# Mutating a nanobody against a DUF2147 domain-containing protein

The target, a DUF2147 domain-containing protein from Pseudomonadota: MRFYCLALLAALPAAAHAAEPITGQWVTKEAKAIVTIAPCGGGLLCGKVTKALKPFTEGNGLDIRNPDPALRTRPIVGLTILSGFKDTGRDWRGRIYNPEEGRDYRSILRRLPDGSLEVKGCWGIFCQTQNWKAVR

The starting nanobody, numbered sequentially like the target: EVQLVESGGGLVQPGGSLTLSCAASGSISKINRMAWYRQAPGKKRELVAEIRRGGRTLYMDSVKGRFTISRDNAKNSVYLQMNSLRAEDTAVYYCAAKGPSIFPLGDWHWGQGTLVTVSS

Backbone model:
């Protein structure tokens, strides 16, 4: 009497199609500011500068290099610098605004295993990366 | 790791002229913006003028038409020609430098400052 043990192939669920959550408060490099990432409609995430940890000397704290002259008097505190971040399943993709350049760039955000936020910005094929720490 | 050395400050009469100089050394391959800031007694440090490696400039309204910023990329130096000086231009002038960055809210590198006094 031959018993054939059929190994049950339990289909592990596919890895979650959602990227690791990135909402919350993040301390930027050099501890200059807190950026708060939150929903901004349409399933997108946005990030605002919500607190200055050090004085902003660039532009005397204003968005003076914005290409739109009407926006040049707006304070950097309260400014959206991360916009339109969409969940791709492994990361979040959107735009990062640098008020010191008056430009936005393609950006990729990813939660790292150590709980930090990897912030990538790209201009064409050239990319730079920073890690921001979670507020504890 | 970036060092900035200012020179050219001093005492000058109203209506006079001075040229400030700033030389950068150290890890300078990353510098693409250089600027002059100033701080008068009891006031906040404020931007005066900025120049990018490509030559594009920015001036605060209070100095437009009187001050000219320029740079010598071969010497890694920036200059501020100050003409038609007024008493309100009296301040410590700081050279500042910053590398290219996609990211907001980076730090400037600062010099020690050079005093400009406009007085009769």
């Amino acid at each position: 009497m031959r018993f054939y043990c059929l190994a049950l192939l339990a289909a592990l669920p596919a890895a979650a199609h959602a990227a690791e959550p990135i909402t919350g408060q993040w301390v930027t490099k050099e501890a200059k500011a807190i950026v708060t990432i939150a929903p901004c409609g349409g399933g997108l995430l946005c990030g605002k500068v919500t607190k200055a940890l050090k004085p902003f000397t660039e532009g005397n704290g204003l968005d003076i290099r914005n290409p739109d002259p009407a926006l040049r008097t707006r304070p950097i505190v309260g400014l959206t610098i991360l916009s339109g971040f969409k969940d791709t399943g492994r990361d979040w993709r959107g735009r990062i605004y640098n008020p010191e350049e008056g430009r936005d760039y393609r950006s990729i955000l990813r939660r790292l295993p150590d709980g930090s936020l990897e912030v990538k910005g790209c201009w064409g094929i050239f990319c730079q990366t920073q890690n921001w720490k979670a507020v504890r | 790791e970036v060092q900035l050395v200012e020179s050219g400050g001093g005492l000058v009469q109203p209506g006079g002229s001075l040229t400030l100089s700033c030389a950068a050394s150290g890890s300078i391959s990353k510098i693409n913006r250089m600027a002059w800031y100033r701080q008068a007694p009891g006031k906040k440090r404020e931007l005066v003028a900025e120049i990018r490696r490509g030559g594009r400039t920015l001036y605060m309204d209070s100095v437009k038409g009187r001050f000219t910023i320029s740079r010598d990329n071969a010497k890694n130096s920036v200059y501020l020609q100050m003409n038609s000086l007024r008493a309100e231009d009296t301040a410590v002038y700081y050279c500042a430098a910053k590398g290219p960055s996609i990211f907001p809210l980076g730090d400037w590198h600062w010099g020690q400052g050079t005093l400009v006094t406009v007085s009769s």

Every structure and outcome here comes from computational prediction, and none is measured in an experiment.

## CDR2 and the tip of CDR3

Binder L58, in CDR2, only grazes target I64 and R65. What happens to binding with L58D?

Binding is predicted to decrease, so the starting sequence remains the working design. The variant has no reliable modelled pose, which leaves no contacts to explain the loss.

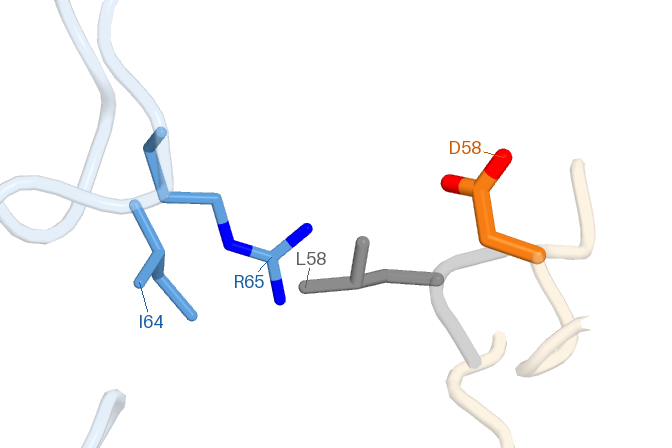
L58D beside target I64 and R65, with the old side chain in gray, the new one in orange and target residues in blue. These views use one predicted model apiece and draw its polar contacts as dashes; the text goes by what most predictions agree on, which may be fewer bonds.

In CDR3, I102 rests against target Y105, G121, C122 and Q128, with a backbone hydrogen bond to Q128. Is I102Q worth making?

Probably not; binding is predicted to fall, and I102 stays. This variant cannot be placed on the target with confidence either. A polar amide may be a poor substitute for a hydrocarbon against this largely nonpolar patch.

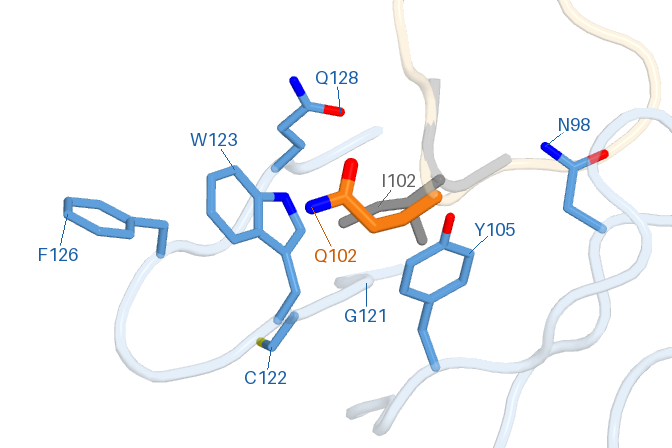
I102Q among target Y105, G121, C122 and Q128.

Next door, F103 lies against target I96, V119, K120, Q128, T129 and Q130, with a backbone hydrogen bond to N98. Gain, loss or no change from F103M?

A predicted gain, and F103M enters the working design. Methionine keeps the backbone bond and the packing with target I96, V119, Q128 and Q130, while binder P104 loses touch with target P99. Since contacts are shed, the benefit may lie in fit: a flexible hydrophobic chain can adapt to these strands more easily than a rigid ring.

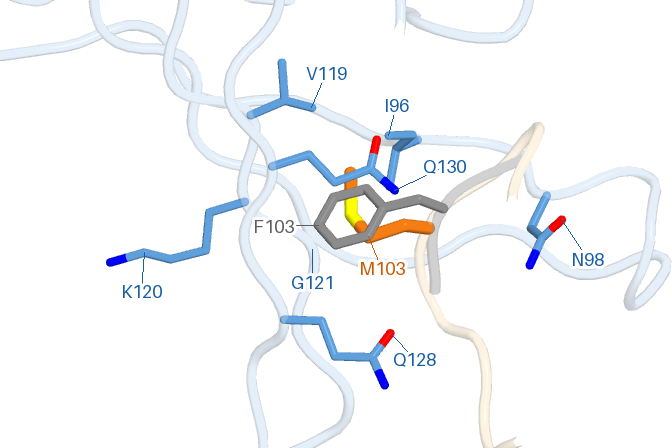
F103M with target I96, N98, V119, Q128 and Q130.

Binder L58 brushes target I64 and R65, while binder I102 sits against target Y105, G121, C122, W123 and Q128. What happens if L58Y and I102L come in together?

Predicted binding decreases, and neither is kept. The tyrosine packs against target I64, the leucine adds target F126, and binder K98 gains a salt bridge to target E100. These added contacts do not explain the loss, and this variant cannot assign it to either mutation.

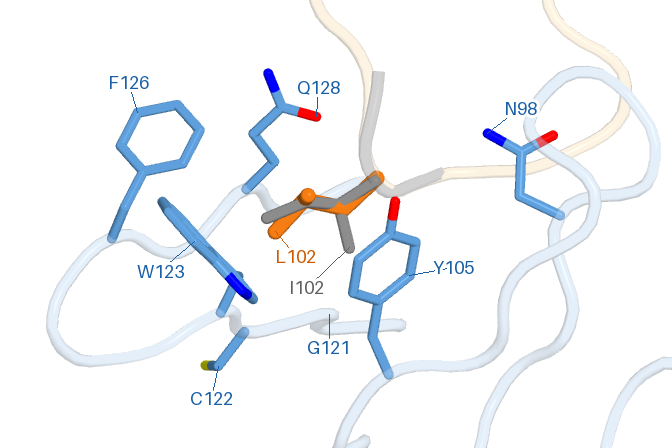
I102L with target Y105, W123, F126 and Q128.

## CDR3 and its neighbouring loops

In CDR3, P100 hardly reaches target Q128, and binder L105 meets target F56 and makes a backbone hydrogen bond to E100. Are P100R and L105F worth making together?

Probably, yes. A gain in binding is predicted, and both join the working design. The arginine only skims target E101 and Q128, whereas the phenylalanine keeps the backbone bond and spreads over target T28, K32, A33, F56 and I81. That broader packing is a plausible cause, but the effects of the two mutations are not separated.

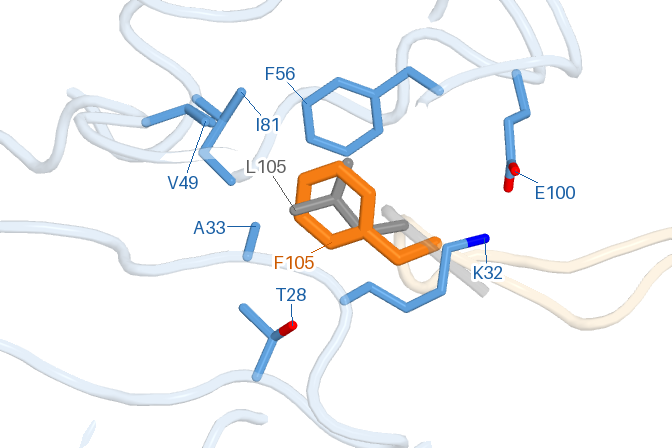
L105F with target T28, K32, A33, F56 and I81.

Binder P104 nestles against target I96 and N98. Gain, loss or no change from P104Q?

A large predicted loss, so proline stays. Glutamine makes only glancing contact with target N98, E100 and Q130, and the I96 packing is gone. Proline probably supplies both a compact nonpolar surface and a backbone restraint that shapes CDR3, and glutamine offers neither.

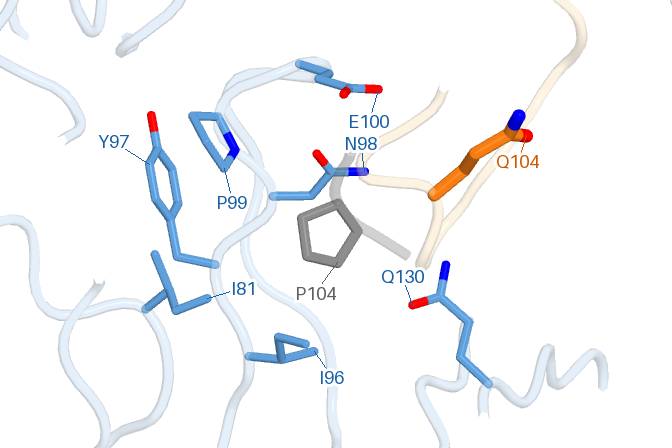
P104Q with target I96, N98, E100 and Q130.

K30, in CDR1, has no lasting contact with the target. What does K30S do to binding?

Binding is expected to stay put, and the working design keeps K30. Serine finds no steady partner either, which suggests that this position lies outside the interface.

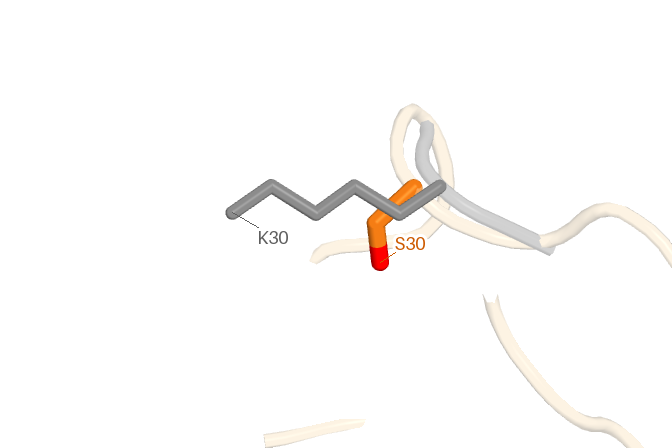
K30S, with no target residue near enough to draw.

Binder I102 now has backbone hydrogen bonds to target N98 and Q128 and packs against Y105, G121, C122, W123 and Q128. Is I102L worth making on its own?

Probably not; predicted binding falls, and isoleucine is retained. Leucine adds target F126 and C127 but loses the backbone bond to N98, and binder M103 loses its own to target Q128. Isoleucine branches closer to the backbone and favors an extended chain, which may keep these bonds aligned with the target's strands.

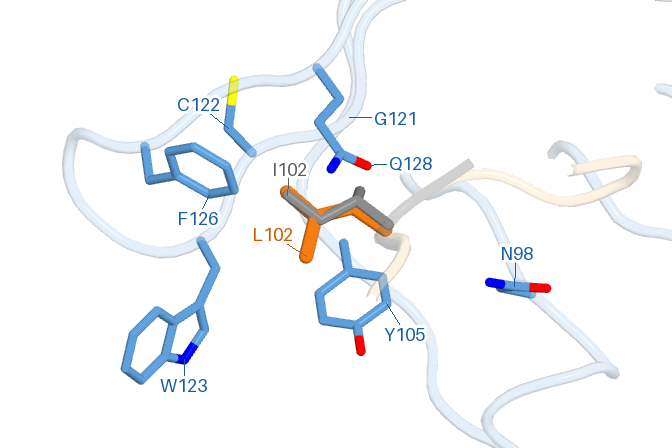
I102L with target N98, Y105, W123, F126 and Q128.

Binder L58 now leans on target I64, and binder S101 hydrogen-bonds to target N98 through both backbone and side chain. Gain, loss or no change from L58D with S101P?

A large loss is predicted, and both are dropped. The aspartate forms a salt bridge with target R65, while the proline touches target E101 and keeps only a backbone bond to N98. Like charges also meet: binder E50 nears target E58, and binder R52 nears target R65. The interface seems to shift unfavorably, though each mutation's share is unclear.

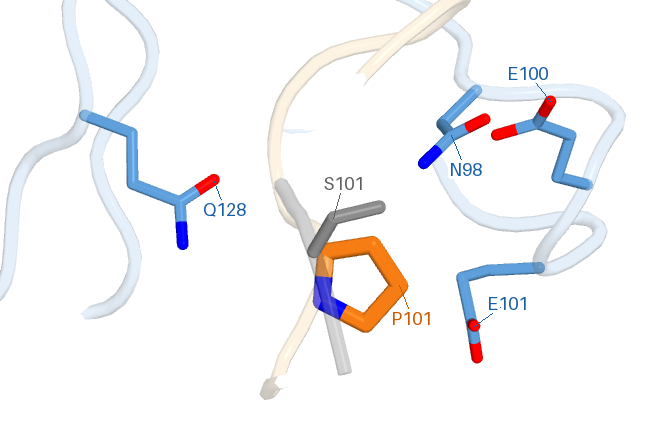
S101P with target N98, E100, E101 and Q128.

## Along CDR3

Binder G106 makes a backbone hydrogen bond to target E100. How does binding respond to G106S?

Predicted binding stays about level, so glycine remains. Serine keeps that bond and adds another to target E100, but binder F105 loses its backbone bond to the same residue. The changes may simply cancel.

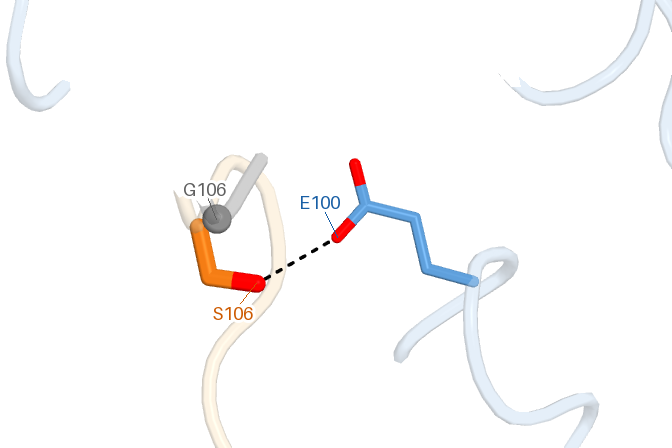
G106S beside target E100.

Binder F105 covers target T28, K32, A33, F56 and I81, with a backbone hydrogen bond to E100. Is F105W worth it?

Probably, yes. Binding is predicted to rise, and W105 is carried forward. Tryptophan keeps target K32, F56 and I81 and now packs against V49 and E100, giving up T28, A33 and the backbone bond. Elsewhere, binder R33, L47 and P104 gain packing with target E101, I64 and P99, respectively. The benefit may come from this wider settling as much as from the larger ring.

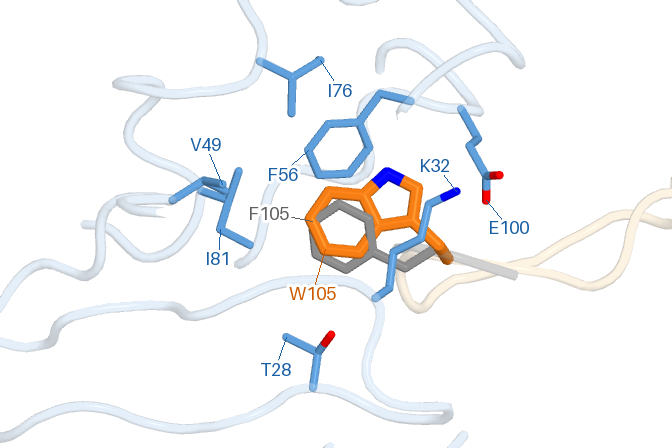
F105W with target K32, V49, F56, I81 and E100.

That tryptophan spans target K32, V49, F56, I81 and E100. Gain, loss or no change from W105P?

No real change is predicted, and W105 stays. Proline touches only target K29, but binder M103 picks up target K120 and T129, and binder P104 picks up target E100. The neighbours may compensate for the missing ring, so a large aromatic does not appear essential here.

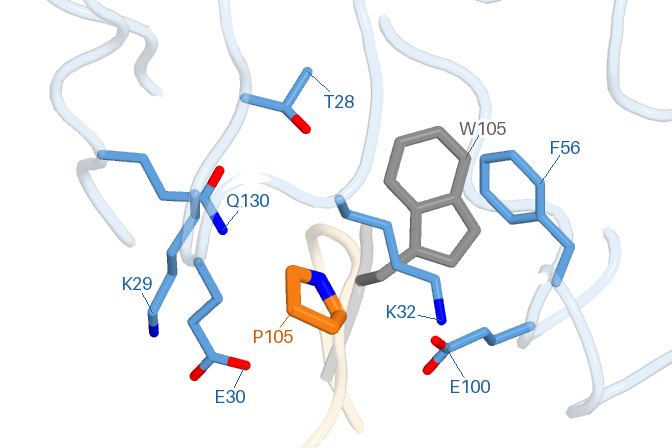
W105P with target K29, K32, F56 and E100.

Binder P104 now sits on target I96, N98 and P99, with a backbone hydrogen bond to Q130. What happens with P104R?

Predicted binding drops sharply, and the mutation is discarded. Arginine merely brushes target N98, E100, Q128 and Q130, and binder S101 loses a hydrogen bond to target N98. As with glutamine, a long polar chain probably cannot occupy the snug site that proline fills.

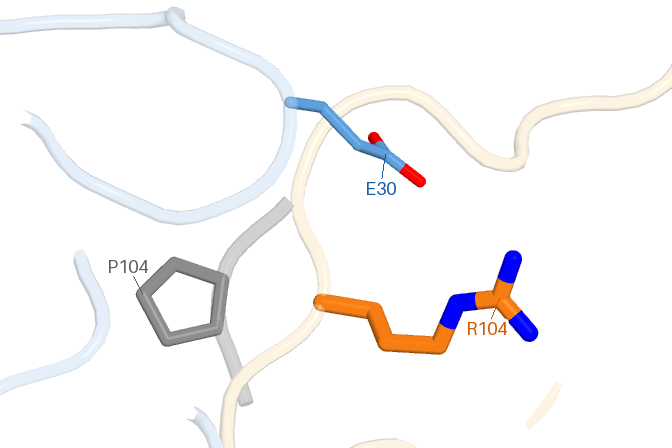
P104R near target E30, with the old binder laid onto the new pose.

Binder S101 hydrogen-bonds to target N98 and E101 through both backbone and side chain. Is S101F worthwhile?

Probably not; weaker binding is predicted, and serine is kept. Phenylalanine lies against target E101, W123 and F126, but of the hydrogen bonds only the backbone one to N98 survives. The added nonpolar contact apparently does not repay the loss of the hydroxyl and its bonds.

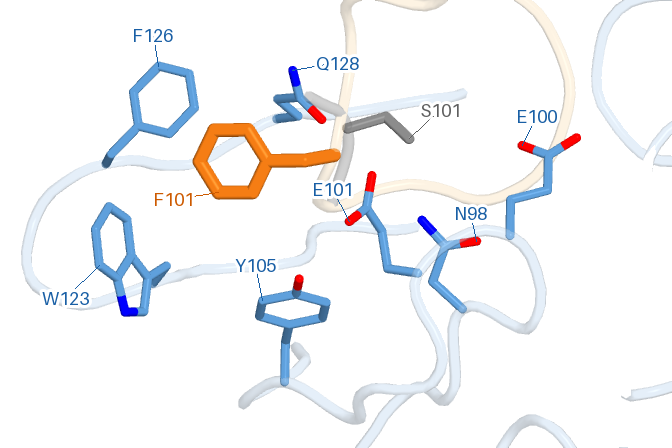
S101F with target N98, E101, W123 and F126.

## Around target R65 and N98

R33, in CDR1, packs and forms a salt bridge with target E101, bonds to the backbone of target E100, and lies near the like charge of target R65. Gain, loss or no change from R33I?

Essentially no change is predicted, so R33 stays. Isoleucine scarcely reaches target R65 and E100, while binder N32 and R52 gain hydrogen bonds to target E101. Removing arginine takes away a repulsion along with the attractions, and the neighbours may make up the rest.

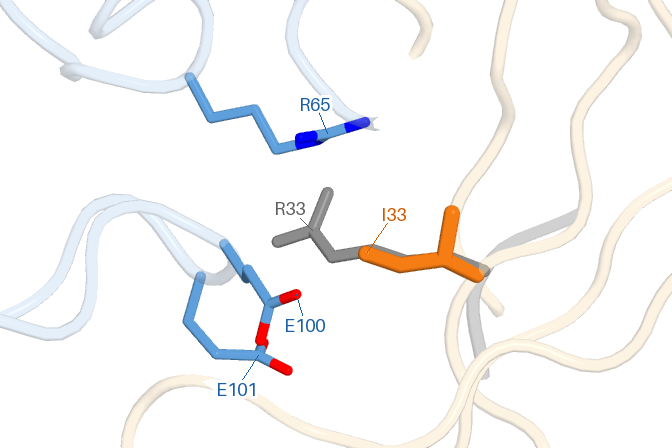
R33I with target R65, E100 and E101.

Back in CDR3, P104 contacts target I96, N98 and P99 and has its backbone bond to Q130. What does P104S do to binding?

Binding is predicted to decrease, and the working design is unchanged. Serine retains the packing with target N98 and the Q130 bond but loses I96 and P99. Its small size may explain why it costs less than glutamine or arginine, although it still lacks proline's ring.

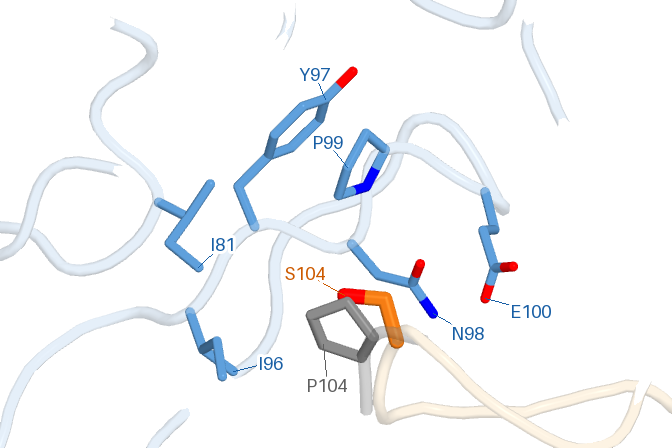
P104S with target I96, N98 and P99.

E50, in CDR2, forms a salt bridge with target R65. Is E50Y worth making?

Probably not; binding is predicted to fall steeply, and E50 remains. Tyrosine instead packs and hydrogen-bonds with target E58, which binder Y37 lets go of, and binder R52 ends up against target R65. The glutamate likely balances that target arginine in a region where the binder carries positive charges of its own.

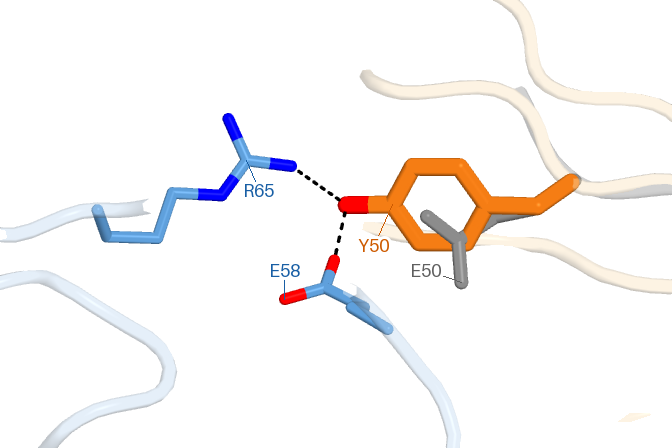
E50Y with target E58 and R65, the old binder laid onto the new pose.

Binder L58 rests on target I64. Gain, loss or no change from L58E?

A large predicted loss, so leucine stays. The new glutamate trades the I64 packing for a salt bridge to target R65. As in the variant pairing L58D with S101P, binder E50 approaches target E58 and binder R52 approaches target R65. An acid here may compete for that arginine and upset the surrounding charge pairs, at a cost greater than the new bridge returns.

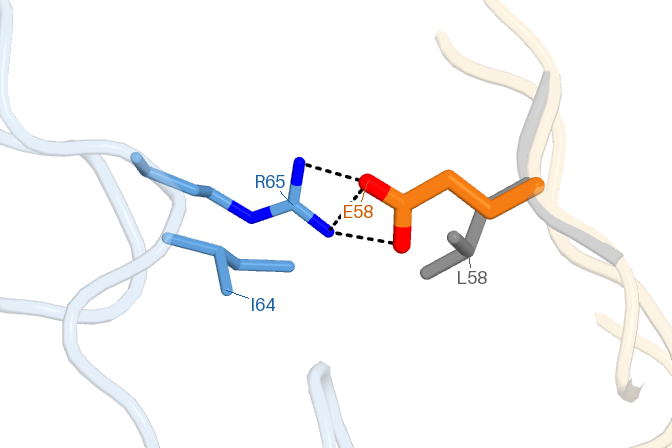
L58E with target I64 and R65, the old binder laid onto the new pose.

## The whole interface

The best design overall carries P100R, F103M and L105W. Its interface is modelled with confidence, and it is predicted to bind far better than the starting nanobody.

Its sequence: EVQLVESGGGLVQPGGSLTLSCAASGSISKINRMAWYRQAPGKKRELVAEIRRGGRTLYMDSVKGRFTISRDNAKNSVYLQMNSLRAEDTAVYYCAAKGRSIMPWGDWHWGQGTLVTVSS

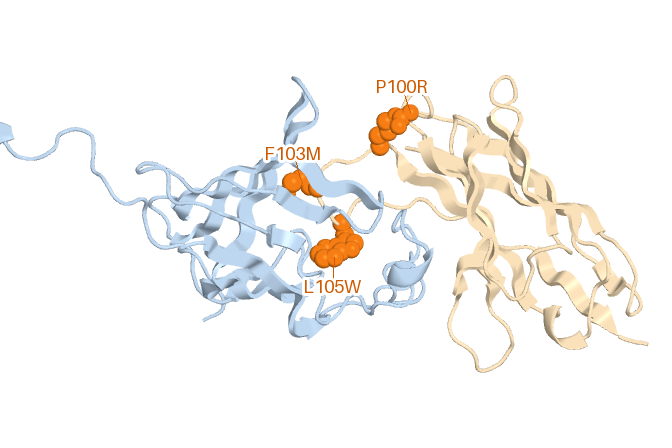
The final complex, with the target in pale blue, the binder in pale orange and the side chains that differ from the start as orange spheres.

What does this target want from a binder?

The predictions favor an interface carried by CDR3 positions 101 to 105, with backbone hydrogen bonds to target N98, Q128 and Q130. They prefer a small hydrogen-bonding serine at 101, a hydrophobic, beta-branched isoleucine at 102, a flexible methionine at 103 and a compact, rigid proline at 104. At 105, tryptophan does better than phenylalanine, though proline does about as well as tryptophan. In CDR2, they favor an acid at 50 to pair with target R65 and a nonpolar leucine at 58 beside target I64. Binder positions 30, 33 and 106 tolerate the mutations tried without gaining from them.

The predictions weigh most against long polar side chains at binder position 104, an acid at 58, and trading the salt bridge at 50 for an aromatic ring. They also discourage giving up hydrogen bonds at 101 or 102 in exchange for extra packing.